# Shaping a nanobody against ribonuclease HI

The target is ribonuclease HI from Haloquadratum walsbyi J07HQW2: MITVYTDGSVDPAEQEAGIGWILTDATGEEITHNSRIEYRESTSAEWLGVIHALSWIATHRDTDRVMIHTDSNSLAEVADGKSTPTAQSTHRWYGRFRKLTTYFDTVRVHSIASAHNRKADRLARTAYRN

The starting binder is a nanobody: QVQLVESGGGSVQAGGSLRLSCAASGSIDDDIDFGWFRQAPGKEREGVAALLSIIGLTYYADSVKGRFTVSLDNAKNTVYLQMNSLKPEDTALYYCAAGDVLRALKKRRGVYVYWGQGTQVTVSA

This is the structural model for those sequences.
């Protein structure tokens, strides 16, 4: 099983956005990533963080089970099927997420407190800051 | 509804470089992905490189990693493949692809991908 902590970060004033994640693979190896993305509102940045992580796993690892931790309650509820996307952009990201889950037997998305997601948040912010 | 036109193929000696271009036109979602595939005579088409454009993730086949670079010019809707340190084994018809490129790379069913006509790359010893 692969476990990932993900986050997105935006700066509306500077029109900057980034994503970050920390992955622990089945051998216990830790891999981190951050990258700048095209500016979008914060919910989209959080989804794109999840999408990037799953896309990376699908192309670089051979695993059946993925656990994703996010500090976004709304994202976790949509991904778990407990809530329906309300924004048009969330419909698009959910659609792409659903296609990605077909590469795995199980993808779980759990909501966690922001205090427990600080490293992923820092990675996302530093993607677009000096 | 996406049209893809490749260019930049040709003949080069081993160790040389080529840059392939793929101009995309039509109306598509801004989260569409791009990829480069190739097919040598008598072989199956294989994935070479991909760019998951909305998230900026790049993928390279092991055989080309470190030698090829995929990039996108959003202003021109043009995806490029810079091919350096070319080998005779790189000789193939190269296709640009747009759409569900990741699913095509993993040879999954239910793939919806637009294809270009292909451009020939020939690398002589």
């Amino acid at each position: 099983m692969i476990t990932v902590y993900t986050d997105g970060s935006v700066d509306p004033a500077e029109q900057e956005a980034g994503i970050g994640w920390i992955l622990t693979d089945a051998t216990g190896e830790e891999i981190t990533h951050n990258s700048r993305i095209e500016y979008r509102e914060s919910t989209s940045a959080e989804w794109l963080g999840v999408i990037h992580a799953l896309s990376w796993i699908a192309t670089h690892r051979d695993t059946d089970r993925v656990m994703i931790h996010t500090d976004s309650n709304s994202l976790a509820e949509v991904a778990d099927g407990k809530s329906t996307p309300t924004a048009q952009s969330t419909h698009r990201w959910y659609g792409r997420f659903r296609k990605l889950t077909t590469y795995f037997d199980t993808v779980r998305v759990h909501s966690i407190a922001s205090a427990h997601n600080r490293k992923a948040d820092r990675l996302a912010r530093t993607a677009y800051r000096n | 509804q996406v049209q893809l036109v490749e260019s930049g193929g040709g003949s080069v000696q081993a160790g040389g470089s080529l840059r392939l271009s793929c101009a995309a036109s039509g109306s598509i979602d801004d989260d569409i992905d791009f990829g480069w595939f190739r097919q040598a005579p008598g072989k199956e088409r294989e994935g070479v490189a991909a760019l998951l454009s909305i998230i900026g993730l790049t993928y390279y086949a092991d055989s080309v990693k470190g030698r090829f670079t995929v990039s996108l010019d959003n202003a021109k809707n043009t995806v490029y493949l810079q091919m350096n340190s070319l080998k005779p084994e790189d000789t193939a018809l190269y296709y640009c692809a747009a759409g569900d490129v990741l699913r095509a790379l993993k040879k999954r069913r239910g793939v919806y991908v637009y294809w270009g006509q292909g451009t020939q790359v020939t690398v002589s010893a």

The site is mostly helical. The binder's CDR1 loop sets aspartates against target R40, R92 and R96. CDR2 lays hydrophobic side chains on target L48, I51, H52, W56 and W93, while CDR3 gathers around target Y103. Numbering is sequential along each chain, with no antibody scheme applied.

All structures and binding outcomes here are computed rather than measured. Each round makes substitutions in the template, the best binder so far.

## Round 1

Does L to R at position 57 make a weaker or stronger partner for the target? Far weaker, the prediction says.

Binder L57, in CDR2, rests against target H52, S55 and W56. With arginine, no reliable binding arrangement emerges, probably because a long, charged side chain suits this largely aromatic patch poorly. The template stays.

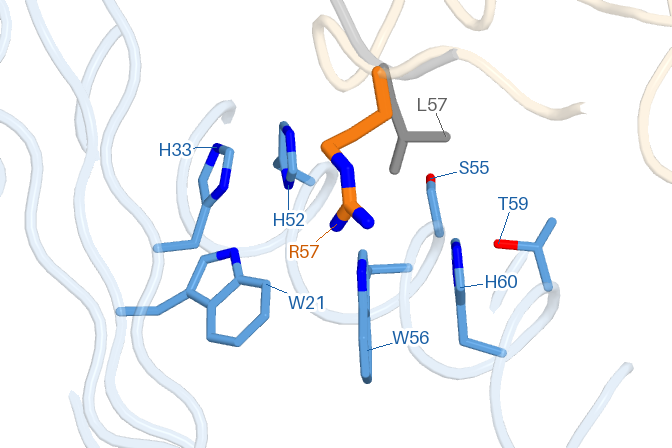
L to R at position 57, overlaid on the earlier pose, with the old side chain gray, the new one orange, and target residues including H52, S55 and W56 blue. Here and below, any dashes link polar atoms that lie close in one sampled model; a bond that most other predictions lack is treated as absent in the text.

## Round 2

With I to V at position 54 and Y to A at position 112, does the variant bind more tightly than the template? No, it is predicted to bind about as tightly.

In CDR2, the shorter valine keeps target L48 and W93 but lets go of R40, suggesting that contact is dispensable. Binder position 112, in CDR3, has no lasting contact in either form. Neither substitution is kept.

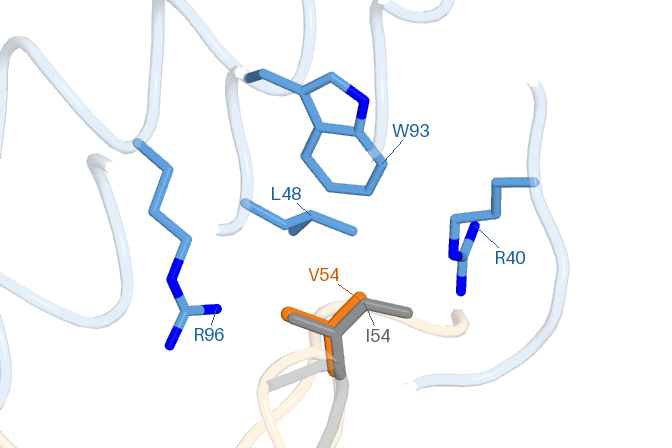
I to V at position 54, with target R40, L48, W93 and R96.

## Round 3

Is it true that I to L at position 55, with L to Q at position 102, would impair recognition? True, predicted recognition suffers greatly.

Binder I55 lies against target L48, I51 and H52, and binder L102 against target Y103. The variant cannot be placed with confidence. Moving the branch at 55 may spoil a close fit, or a polar amide at 102 may cover the tyrosine ring poorly. Both are dropped.

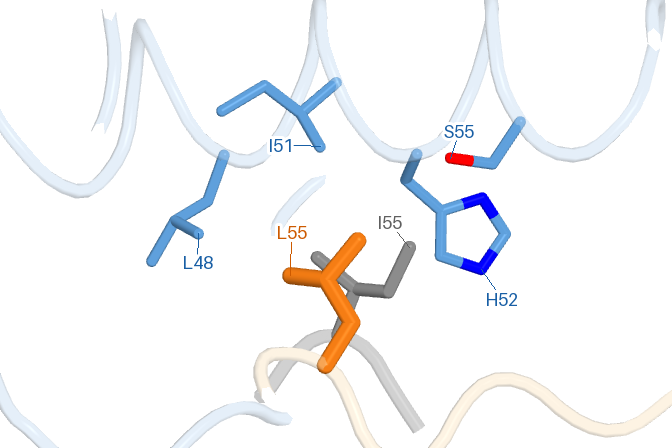
I to L at position 55, with target L48, I51, H52 and S55.

## Round 4

What would you expect I to L at position 54 to do to binding strength? Probably nothing, according to the calculation.

Leucine retains target L48 and W93 and trades contact with R40 for R96. This position seems to accept several aliphatic shapes. The template keeps isoleucine.

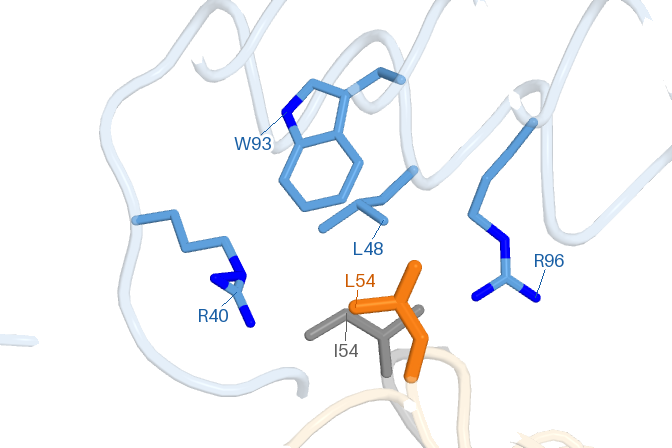
I to L at position 54, with target R40, L48, W93 and R96.

## Round 5

Is the variant with L to A at position 52 and I to V at position 54 a weaker or stronger partner? Weaker, as modelled.

Binder L52 only grazes target S55 and R96, and alanine grazes just R96. Binder V54 now touches target L48 alone, without W93. Since valine is tolerated in round 2, suspicion falls on the alanine: L52 may brace CDR2 despite its faint contacts. The pair is discarded.

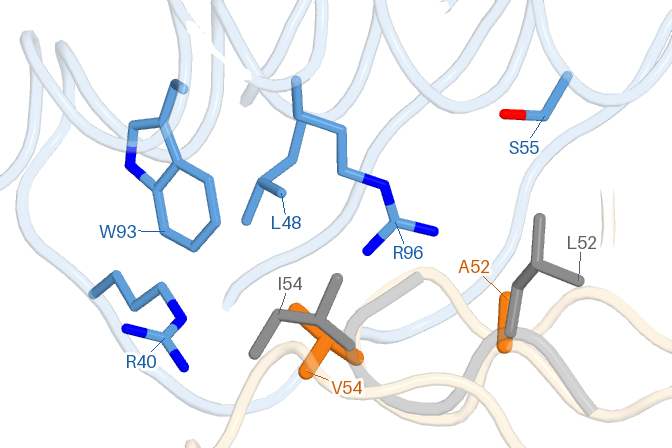
L to A at position 52 and I to V at position 54, with target L48, S55, W93 and R96.

## Round 6

Do D to S at position 29 and L to I at position 102 give tighter binding than the template? Yes, predicted binding is tighter.

Binder I102 keeps target Y103 and also reaches T59. Nearby, binder D100 gains a hydrogen bond to that tyrosine and binder R103 settles against it, although binder I54 loses target R40 and L48. Position 29, in CDR1, makes no persistent contact either way. A better seated CDR3 is a plausible cause, but the substitutions are not tested apart. Both enter the template.

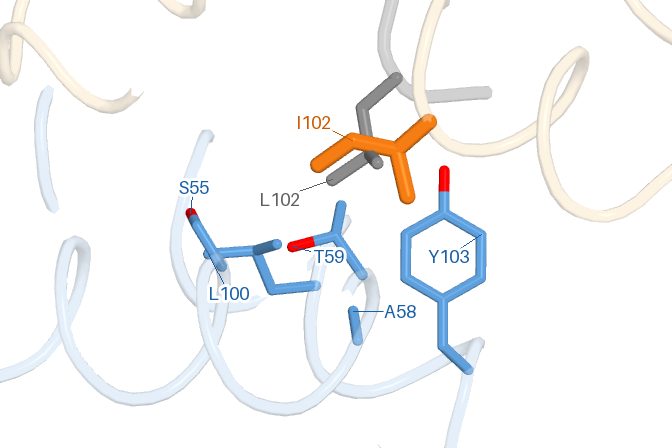
L to I at position 102, with target A58, T59 and Y103.

## Round 7

Is it true that I to V at position 55 would impair recognition? Not true; recognition is predicted to improve.

Valine keeps isoleucine's beta branch, is one carbon smaller, and touches the same target residues, I51 and H52. Elsewhere, binder K106 gains contact with target A58, while binder D30 loses its salt bridge to target R92 and binder D31 its backbone hydrogen bond to target R96. These contacts do not readily explain the gain, though the smaller residue may fit more comfortably. V55 joins the template.

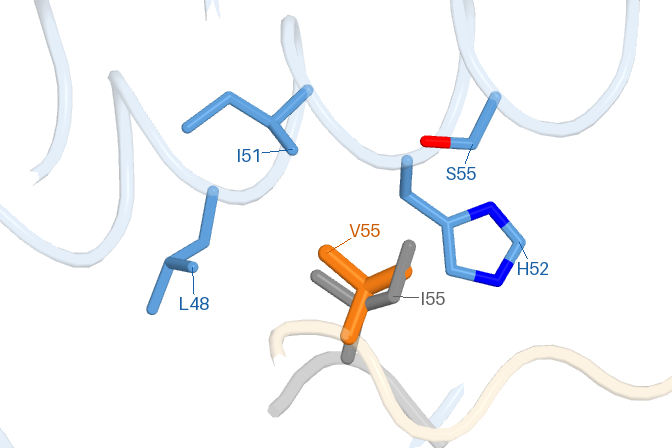
I to V at position 55, with target L48, I51, H52 and S55.

## Round 8

What should V to F at position 55 and K to L at position 106 do to binding? They are predicted to weaken it severely.

The phenylalanine meets target L48, I51 and W93 but leaves H52. Binder L106, in CDR3, touches target A58 and Y103, yet cannot make lysine's hydrogen bond to the A58 backbone. Excess bulk, the missing bond or both may outweigh the added hydrophobic contact. Neither is kept.

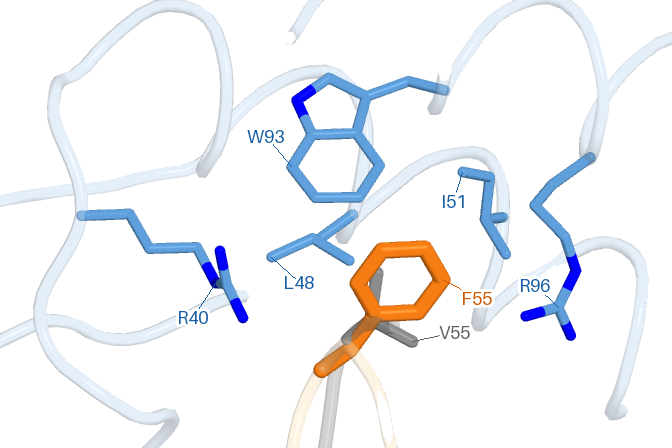
V to F at position 55, with the old binder overlaid on the new pose beside target L48, I51 and W93.

## Round 9

Do V to Q at position 55 and D to W at position 100 make a weaker or stronger partner? Much weaker, it appears from the prediction.

No dependable pose is found. Glutamine brings a polar group to where valine meets target I51 and H52. The bulky tryptophan replaces an aspartate that lies against target K99 and hydrogen-bonds to target Y103. Either could be responsible, and the template stands.

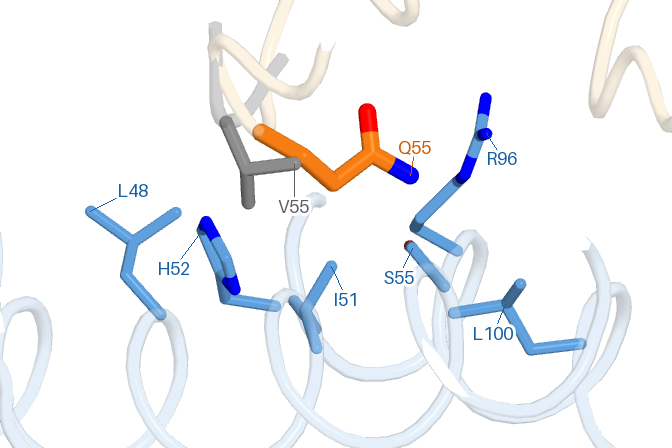
V to Q at position 55, overlaid on the earlier pose beside target L48, I51 and H52.

## Round 10

With D to Y at position 31 and D to N at position 100, does the binder hold on more tightly? No, far less tightly, as computed.

Binder Y31 gives up the salt bridge to target R92 and lies along G95, R96 and K99. Binder N100 touches target Y103 but hydrogen-bonds to the T102 backbone instead. The whole pose shifts, and binder D33 loses its salt bridge to target R96. Removing negative charges facing a basic helix plausibly unseats the binder. Both substitutions are dropped.

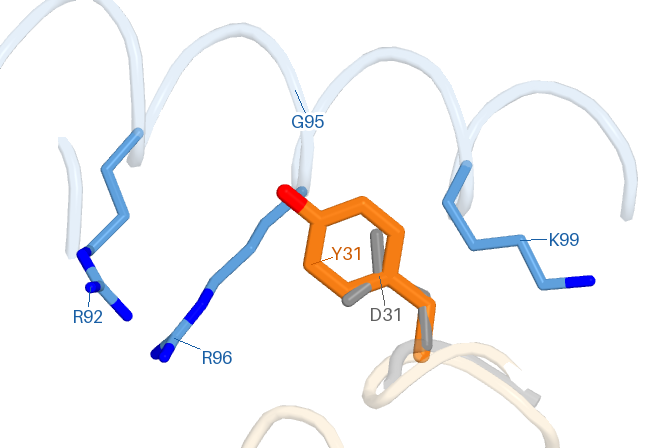
D to Y at position 31, with the old binder overlaid on the new pose beside target R92, G95, R96 and K99.

## Round 11

Would I to L at position 102, with R to Y at position 103, impair recognition? Yes, the prediction is that it would.

Binder L102 still touches target Y103. The new tyrosine keeps arginine's hydrogen bond to target T102 and adds contacts with K99, but binder D100 loses its hydrogen bond to target Y103. That bond arrives with I102 in round 6, so reverting may matter, though the mixed gains and losses do not settle the cause. The template is unchanged.

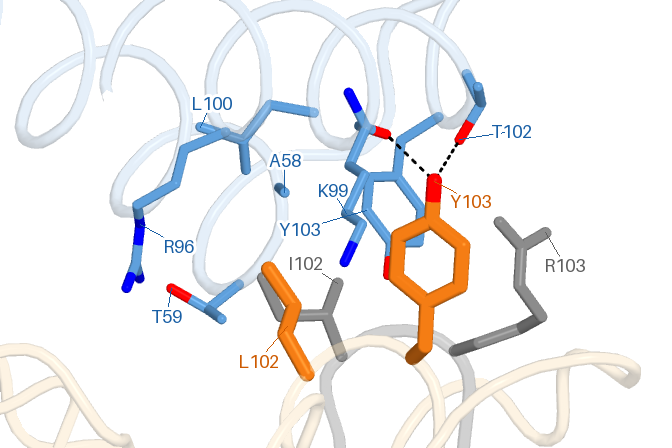
I to L at position 102 and R to Y at position 103, with target K99, T102 and Y103.

## Round 12

What would you expect from I to M at position 54 and Y to D at position 59? Probably weaker binding, by the calculation.

Methionine keeps target W93 and R96 and extends to I51 and R92, while binder D31 loses its salt bridge to that last arginine. At CDR2 position 59, tyrosine covers target T59 and H60, whereas aspartate reaches only H60. Losing either the salt bridge or the aromatic ring could explain the decline. Neither substitution is retained.

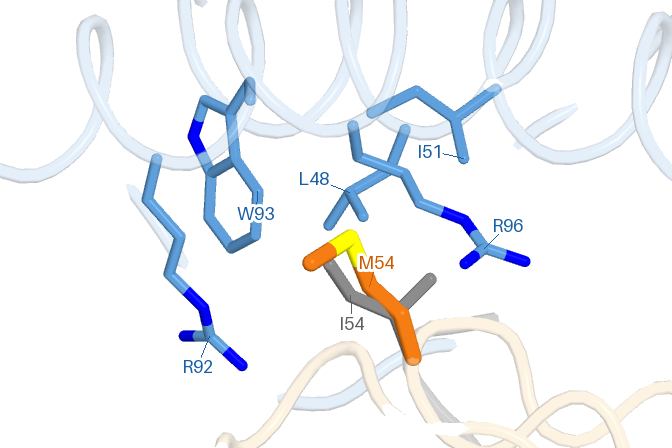
I to M at position 54, with target I51, R92, W93 and R96.

## Round 13

Is the variant with K to R at position 106 and K to E at position 107 a weaker or stronger partner? Stronger, as modelled.

Binder K106 hydrogen-bonds to the backbone of target A58. Arginine bonds to the backbones of target A58, R61 and Y103, and also leans on Y103. Its broad guanidinium group likely suits the carbonyls exposed where helices end. Binder E107, like the lysine before it, has no stable contact, although its charge could contribute. Both enter the template.

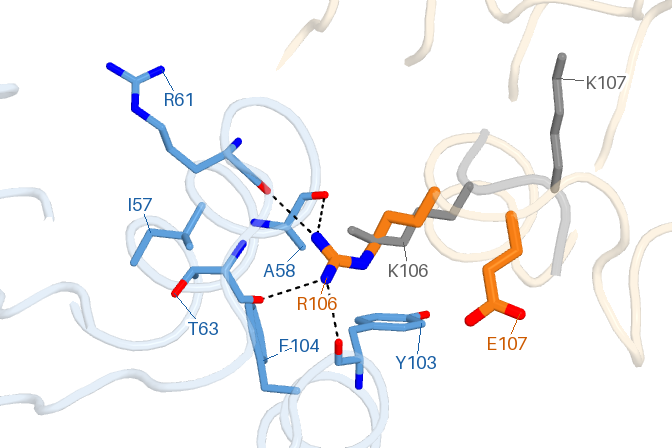
K to R at position 106 and K to E at position 107, with target A58, R61 and Y103.

## Round 14

Does G to P at position 99 tighten binding? No, it is predicted to loosen it.

Binder G99, in CDR3, just brushes target K99. Proline loses that touch, and binder R103 now sits near the same lysine, positive charge against positive charge. Proline's rigid backbone may bend the loop unfavorably. Glycine stays.

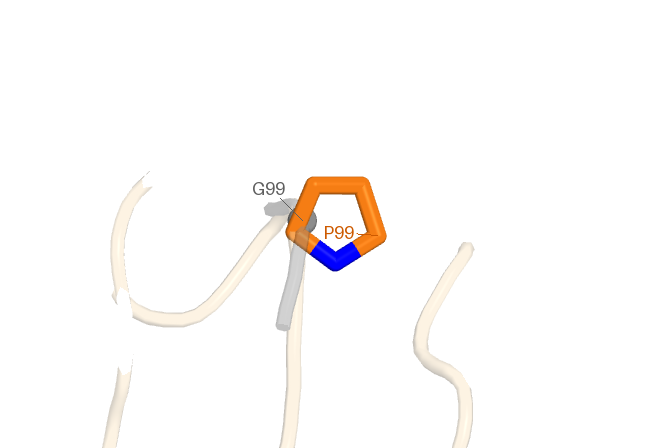
G to P at position 99, with no target residue near enough to draw.

## Round 15

Is it true that D to E at position 31 and R to G at position 106 would impair recognition? True, modelled recognition declines.

Binder E31 preserves the salt bridge to target R92. Glycine, lacking a side chain, forfeits arginine's contacts with target A58, R61 and Y103, which makes it the likelier cause. Both are discarded.

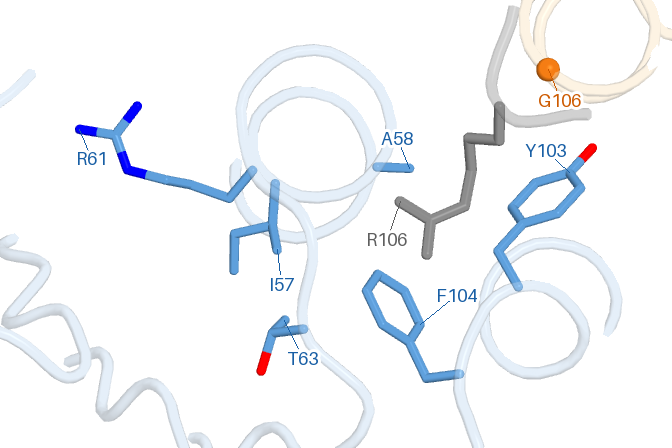
R to G at position 106, with target A58, R61 and Y103.

## What the target wants

The best design is the template from round 13: QVQLVESGGGSVQAGGSLRLSCAASGSISDDIDFGWFRQAPGKEREGVAALLSIVGLTYYADSVKGRFTVSLDNAKNTVYLQMNSLKPEDTALYYCAAGDVIRALRERRGVYVYWGQGTQVTVSA

It carries S29, V55, I102, R106 and E107, and is predicted to bind far better than the starting nanobody.

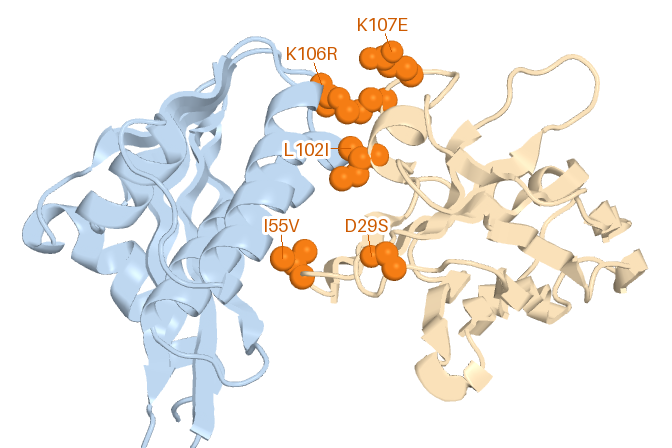
The final complex, with the target pale blue, the binder pale orange, and side chains that differ from the start as orange spheres.

In CDR1, the predictions favor acidic residues at binder positions 31 and 33, facing target R92 and R96. In CDR2, they favor an aliphatic residue at 54 against target W93, a compact valine at 55 against target I51 and H52, and leucine at 57 against target W56, with binder L52 and Y59 retained. In CDR3, they favor binder D100, I102 and R103 around target Y103, plus arginine at 106 to reach the target's backbone.

They argue against arginine at binder position 57 and proline at 99. With less certainty, because these substitutions come in pairs, they also disfavor bulk or polarity at 55, trimming 52, neutralizing 31 and 100, and removing the side-chain hydrogen bond donor at 106.